Side-chain changes in a nanobody designed against Lactobacillus ribonuclease HI

The target was ribonuclease HI from an unclassified Lactobacillus.

Target sequence: MQLYTDAATTPANHQSAAGILLVEAGKQHQFKQVLPPSDNHTAEFLAAIAGFKLILDTYGPNQAVFFFTDSQVVAESVSKAYSKSFSVELKTLLHLQDQCQVVITRWIPESENHGAHQLAQQGLHLKA

Starting nanobody, numbered sequentially along the chain: QVQLVESGGGLVQAGGSLRLSCVVSGSVSSIFSIGWYRQAPGKQRELVAAIIVEVLISYVDSVKGRFTISKDNAKKTVYLQMNSLKPEDTADYFCNLELLSRDLGDVWGQGTQVTVSS

This is the structural model for those sequences.
């Protein structure tokens, strides 16, 4: 299955939301998740965490997942299994990924993440 | 079904402390976050503190350093320790449980009133 995540954060008050797009058996499943107030990078980690928790809770362990994010911080942190600034967030994300059969994490440009981006923007306005 | 029952509210003088409790009962599956919101008269409900996926903790700026959220999994209870209380903290405090679901997953308690006198 394919997982796309993105986050949206309002700079003034750090209001945050996640967009989650799951493609499974050729079908799209769209989710909006309000997040606690977060800075931009933290919110991207929370969006990824929400996406993997959703997979595990809905489909169970041992799923093969292609994970797409437009966050360089998330993608690089996962690739290195290390983050100085986001060690707790990364550890949480890696723990969820380890329950999957296999995860391939790929960075994509924002222009290729429209679905998750729109969902994050919609989620942001639920709490405005 | 899932139920949230808050307790620990009351009247306290400024500078005082209270500890709120939220007991979770029933069958719960896909918890994303659990936390506390508050609503003062004539204002919108706002987040106070949350525990996200059991490990990540967030606070609204106005309570940082004064309030502490914690959880006791054995008792299925979430706590809000409120120290150095101010009149501005006067509100109804609600426990909230956010579920990961296609359908609406929010569960709310009935609320507990906190009144801080000057």

All structures and changes in binding were predicted by computation, and none was confirmed by measurement.

The first variant carried Ile52Leu in the binder's CDR2 loop, where isoleucine had rested against target Pro36 and Leu46. The change was predicted to make a worse binder than its parent, the starting design, and was dropped. No reliable pose emerged. Since the two residues are isomers, this hydrophobic contact may depend on where the side chain branches.

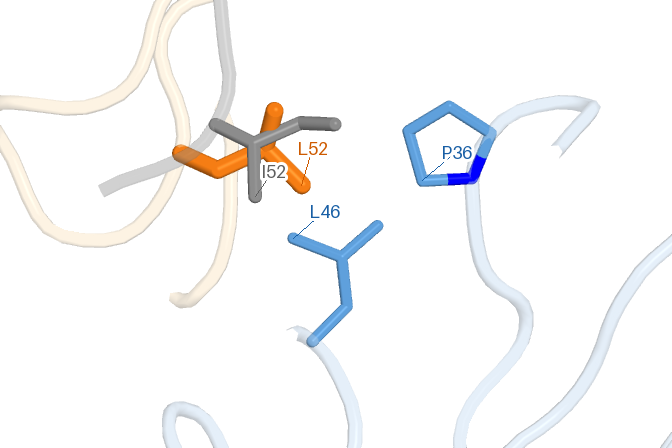
Ile52Leu beside target Pro36 and Leu46, with the old side chain in gray, the new one in orange and target residues in blue. Only one of the repeated predictions is pictured each time, with dashes for its possible hydrogen bonds; the text counts only contacts that most of the models share.

Ser30His/Phe32Ile altered CDR1, where Ser30 had hydrogen-bonded to target Asp57 and Phe32 had packed against target Gln33, Leu35 and Ala50. Carrying both changes, the binder was expected to attach less firmly, and the parent was kept. The variant could not be placed with confidence. Loss of either the hydroxyl or the phenyl ring could have been responsible.

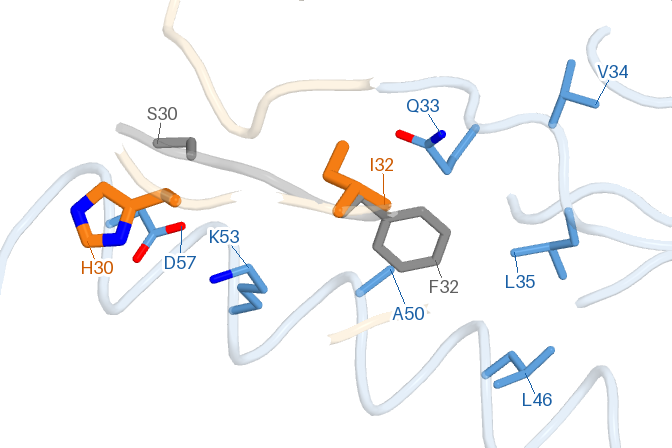
Ser30His/Phe32Ile laid onto the parent's pose, with target Gln33, Leu35, Ala50 and Asp57 among the residues drawn.

Leu99Phe replaced a CDR3 leucine that only grazed target Gln33. The variant ranked below the parent in predicted binding and was set aside. Its pose was uncertain, and the leucine's marginal contact did not explain the result.

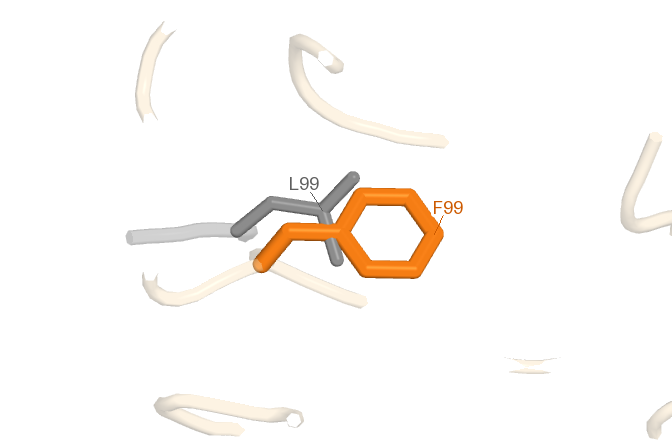
Leu99Phe in the binder, with no target residue near enough to be drawn.

Val53Asn changed a CDR2 valine that lay against target Ile49 and Lys53. Once it was made, the modelled interaction was undermined, so valine stayed. No dependable structure was obtained, but a polar amide probably suited the isoleucine and the lysine's hydrocarbon stem less well than valine did.

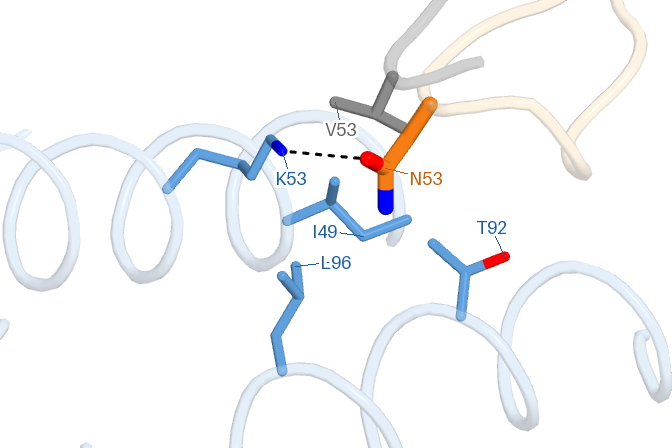
Val53Asn with target Ile49, Lys53, Thr92 and Leu96.

Ile52Trp put an indole at the CDR2 position that touched target Pro36 and Leu46. The prediction classed it as destabilizing for binding, and it was not retained. The binding geometry was unresolved. Taken with the leucine variant, this suggested that the site needed isoleucine's shape as well as its hydrophobicity.

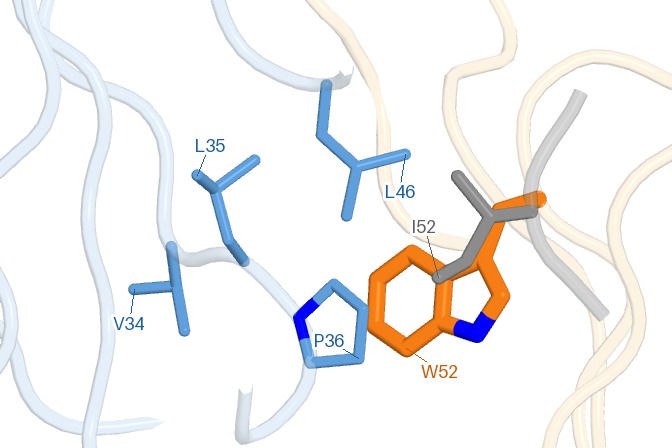
Ile52Trp with target Val34, Leu35, Pro36 and Leu46.

Leu56Met exchanged a CDR2 leucine that contacted target Val88 and Glu89. After this change the binder was predicted to bind more tightly, and the variant became the parent. Met56 packed against target Leu46, Glu89 and Thr92, while binder Leu100 gained contact with target Ala50. The longer, flexible side chain probably bridged the target's helices more readily.

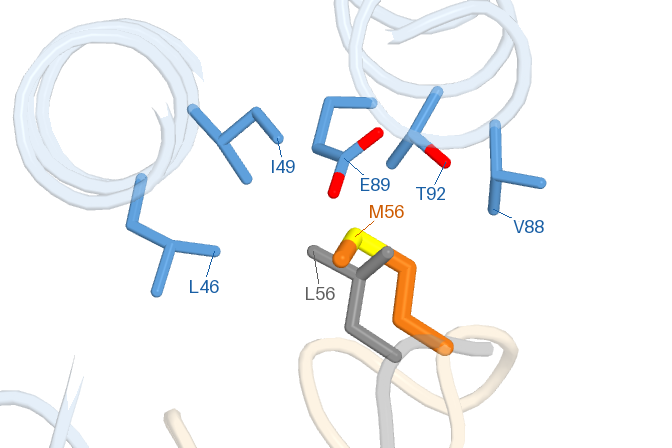
Leu56Met with target Leu46, Ile49, Val88, Glu89 and Thr92.

Ser58Lys/Asp103Asn changed residues in CDR2 and CDR3, respectively, neither of which had a steady contact with the target. The pair made for a far better binder in the prediction and was carried forward. Lys58 formed a salt bridge with target Glu89, Asn103 settled against target Lys32, and binder Glu98 gained contact with target Leu35. Both charge pairing and added packing may have helped, but neither change was tested alone.

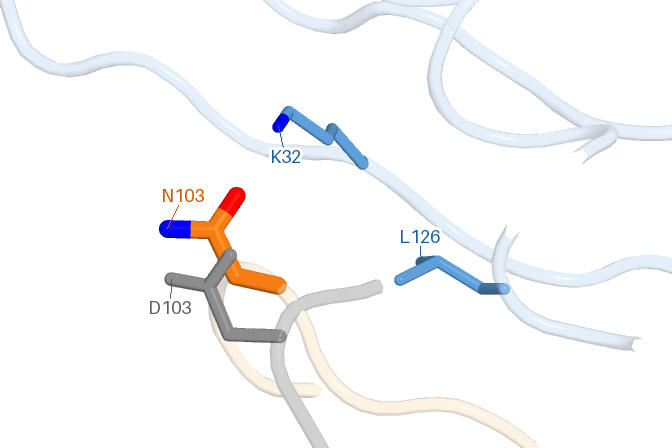
Asp103Asn with target Lys32 and Leu126, the earlier binder laid onto the variant's pose.

Phe32Leu removed the CDR1 ring that met target Gln33, Leu35 and Ala50. Carrying it, the binder was expected to hold the target less firmly, so phenylalanine remained. Leu32 still touched target Gln33 and Ala50 but no longer Leu35. Binder Asn103 lost its packing with target Lys32, although binder Leu100 gained contact with target Gln33. The ring seemed necessary to span the whole patch.

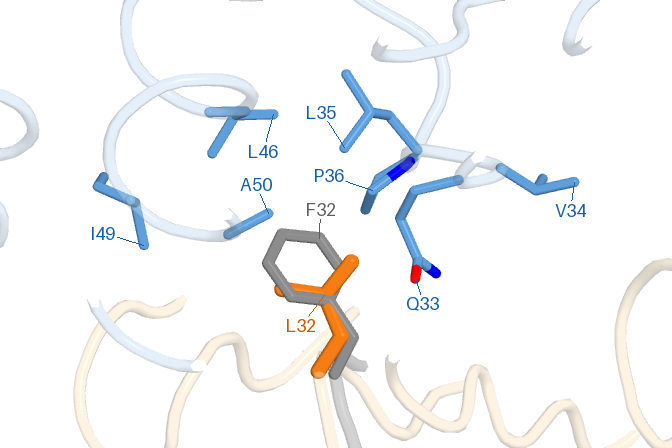
Phe32Leu with target Gln33 through Pro36, Leu46, Ile49 and Ala50.

Glu98Ile/Leu99His altered neighbors in CDR3. Glu98 had lain along target Val34, Leu35 and Pro36, and Leu99 by now made a backbone hydrogen bond to target Gln33. With these changes, predicted binding ranked far below that of the parent, which was kept. No trustworthy pose was found. Either replacement might have disturbed the fit of CDR3 along the target's strand.

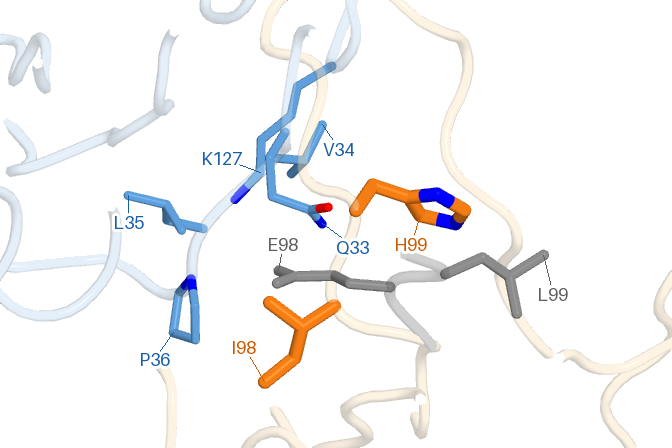
Glu98Ile/Leu99His laid onto the parent's pose, with target Gln33 through Pro36 and Lys127.

Glu98Trp changed only the glutamate beside target Val34, Leu35 and Pro36. The computed interaction was severely weakened, and the variant was discarded. Trp98 retained only Val34. Binder Leu99 lost its backbone bond to target Gln33, and binder Tyr37, in the framework, and Asn103 lost contact with target Pro37 and Lys32, respectively. The bulky indole probably displaced the surrounding interface.

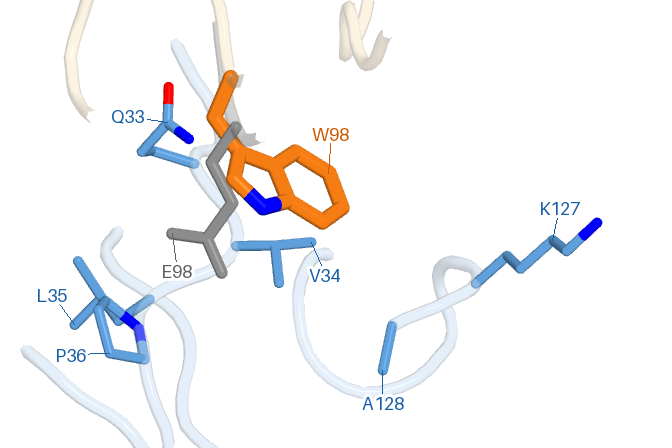
Glu98Trp with target Gln33 through Pro36, Lys127 and Ala128.

Glu98Phe placed a smaller ring at the same position along target Val34 to Pro36. It was computed to be strongly destabilizing for binding and was not adopted. Phe98 touched only Pro36. Binder Phe32 and Ile52 lost contact with target Gln33 and Pro36, respectively, and the backbone bond from binder Leu99 again disappeared. There appeared to be too little room here for an aromatic ring.

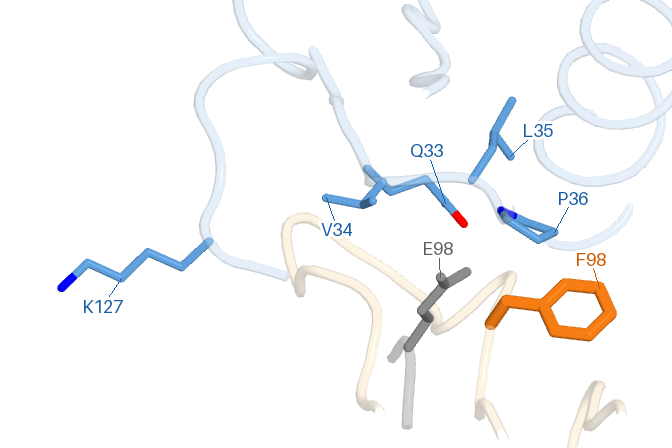
Glu98Phe with target Gln33 through Pro36 and Lys127.

Leu99Tyr replaced the CDR3 residue whose backbone bonded to target Gln33. Afterward the binder was predicted to bind far more loosely, and the parent stood. Tyr99 merely brushed Gln33, without the hydrogen bond. Binder Phe32 gained target Pro36, while binder Leu100 lost target Leu54. Every ring tried at position 99 had accompanied a decline, perhaps because this side chain influenced the shape of the loop.

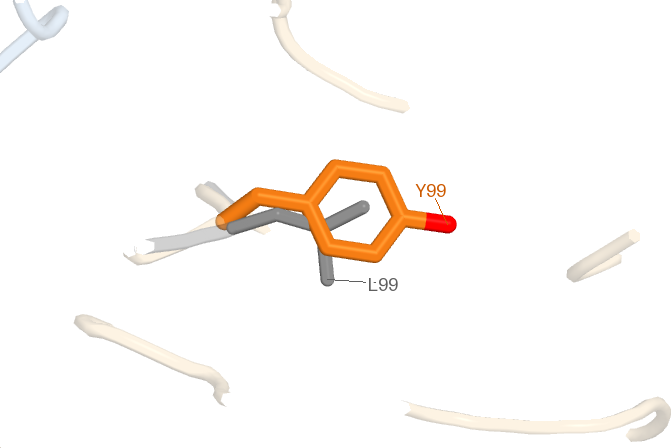
Leu99Tyr in the binder, with no target residue within drawing range.

Ser101His enlarged a CDR3 serine that lightly touched target Phe31, Lys32 and Gln33. With histidine, the binder was expected to attach less firmly, so serine was retained. His101 kept only a faint contact with Gln33. A small residue may have let the loop approach the strand, although such light contacts offered limited evidence.

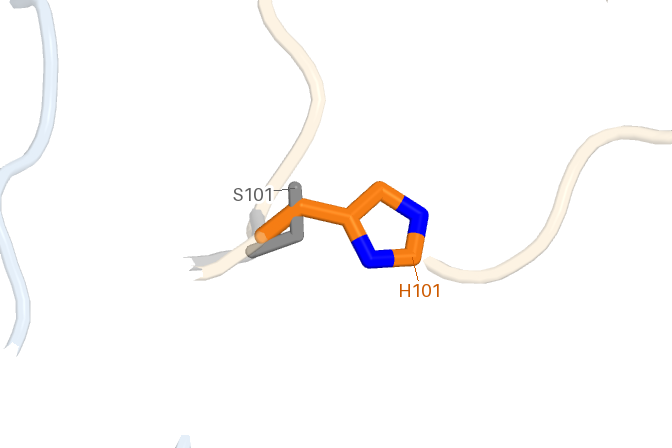
Ser101His in the binder, with no target residue close enough to appear.

Glu98Gln converted the carboxylate beside target Val34, Leu35 and Pro36 into an amide. The variant ranked above the parent in predicted binding and replaced it. Gln98 packed against Val34 and Leu35 and hydrogen-bonded to the Leu35 backbone. Binder Gly105 gained a backbone-to-backbone hydrogen bond with target Lys127, while binder Leu100 lost target Leu54. Glutamine probably helped by preserving glutamate's size while removing its charge and supplying a hydrogen-bond donor.

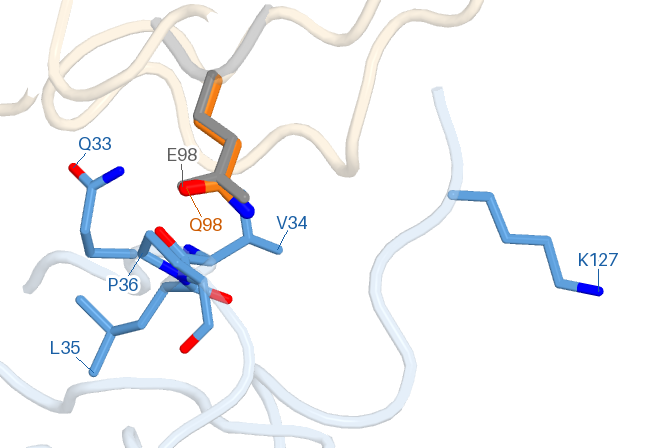
Glu98Gln with target Gln33 through Pro36 and Lys127.

Met56Glu introduced a charge in CDR2, where methionine had contacted target Leu46, Val88, Glu89 and Thr92. Once it was made, the modelled interaction weakened, and methionine was kept. Glu56 packed against Val88 and Thr92 and hydrogen-bonded to the latter, but it lost Leu46 and sat close to Glu89. Repulsion between the acids and reduced hydrophobic contact likely outweighed the new bond.

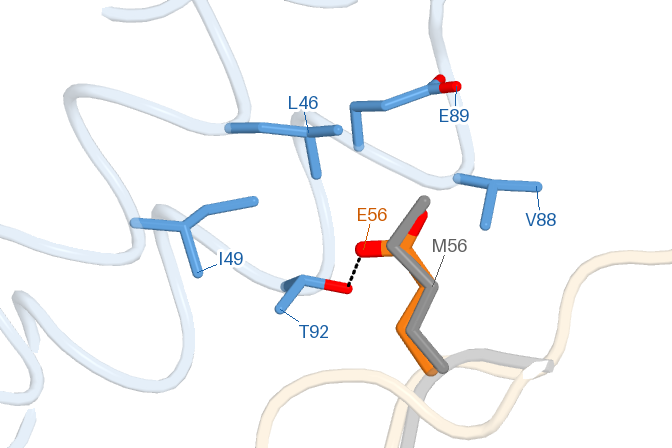
Met56Glu with target Leu46, Ile49, Val88, Glu89 and Thr92.

Gly105Leu added a side chain to the CDR3 residue whose backbone paired with that of target Lys127. The change was predicted to destabilize binding and was dropped. Leu105 made no steady contact. Binder Gln98 lost its hydrogen bond to target Leu35, and binder Ser101 lost its packing with target Phe31 and its backbone bond to target Gln33. Binder Leu47, Leu100 and Arg102 gained contact with target Pro37, Gln33 and Phe31, respectively, evidently without compensating. Glycine may have permitted a loop conformation that leucine disfavored.

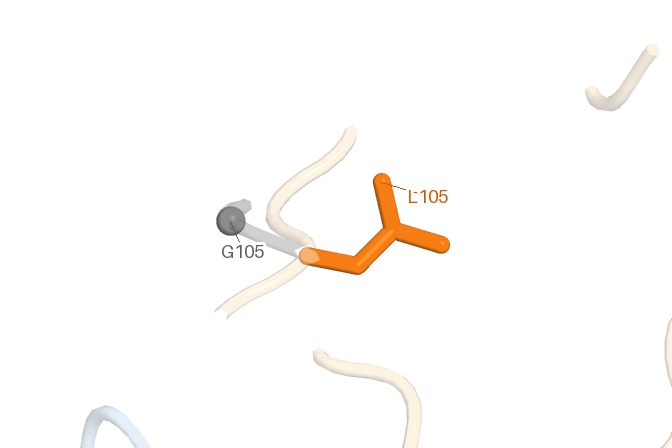
Gly105Leu with the parent laid onto the variant's pose and no target residue near enough to be drawn.

The best design overall carried Leu56Met/Ser58Lys/Glu98Gln/Asp103Asn. It ranked far above the starting design in predicted binding, and its interface was modelled with confidence.

Final sequence: QVQLVESGGGLVQAGGSLRLSCVVSGSVSSIFSIGWYRQAPGKQRELVAAIIVEVMIKYVDSVKGRFTISKDNAKKTVYLQMNSLKPEDTADYFCNLQLLSRNLGDVWGQGTQVTVSS

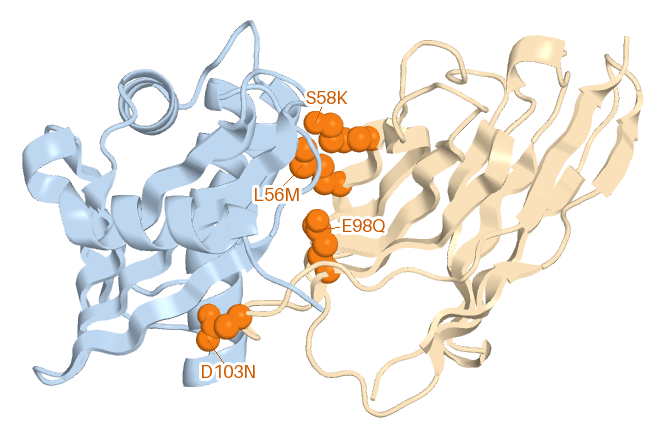
The final complex, with the target in pale blue, the binder in pale orange and side chains that differ from the start as orange spheres.

The predictions favored a binder whose CDR3 hydrogen-bonded along the target from Phe31 to Leu35. This involved glutamine at binder position 98, the backbones of Leu99 and Ser101, and Asn103, which bonded to the backbone of target Lys32, with binder Gly105 reaching target Lys127. Lysine at 58 was favored jointly with Asn103, although its salt bridge was not among the final model's contacts.

Beside these bonds, the predictions favored well-fitted hydrophobic side chains against the target's helices and adjoining residues: phenylalanine at binder position 32, isoleucine at 52, valine at 53 and methionine at 56, with Ser30 bonding to target Asp57. The binder changes to avoid were rings at 98, 99 or 101, leucine at 105, a smaller aliphatic residue at 32, a reshaped or larger one at 52, a polar amide at 53, and an acid at 56 next to target Glu89.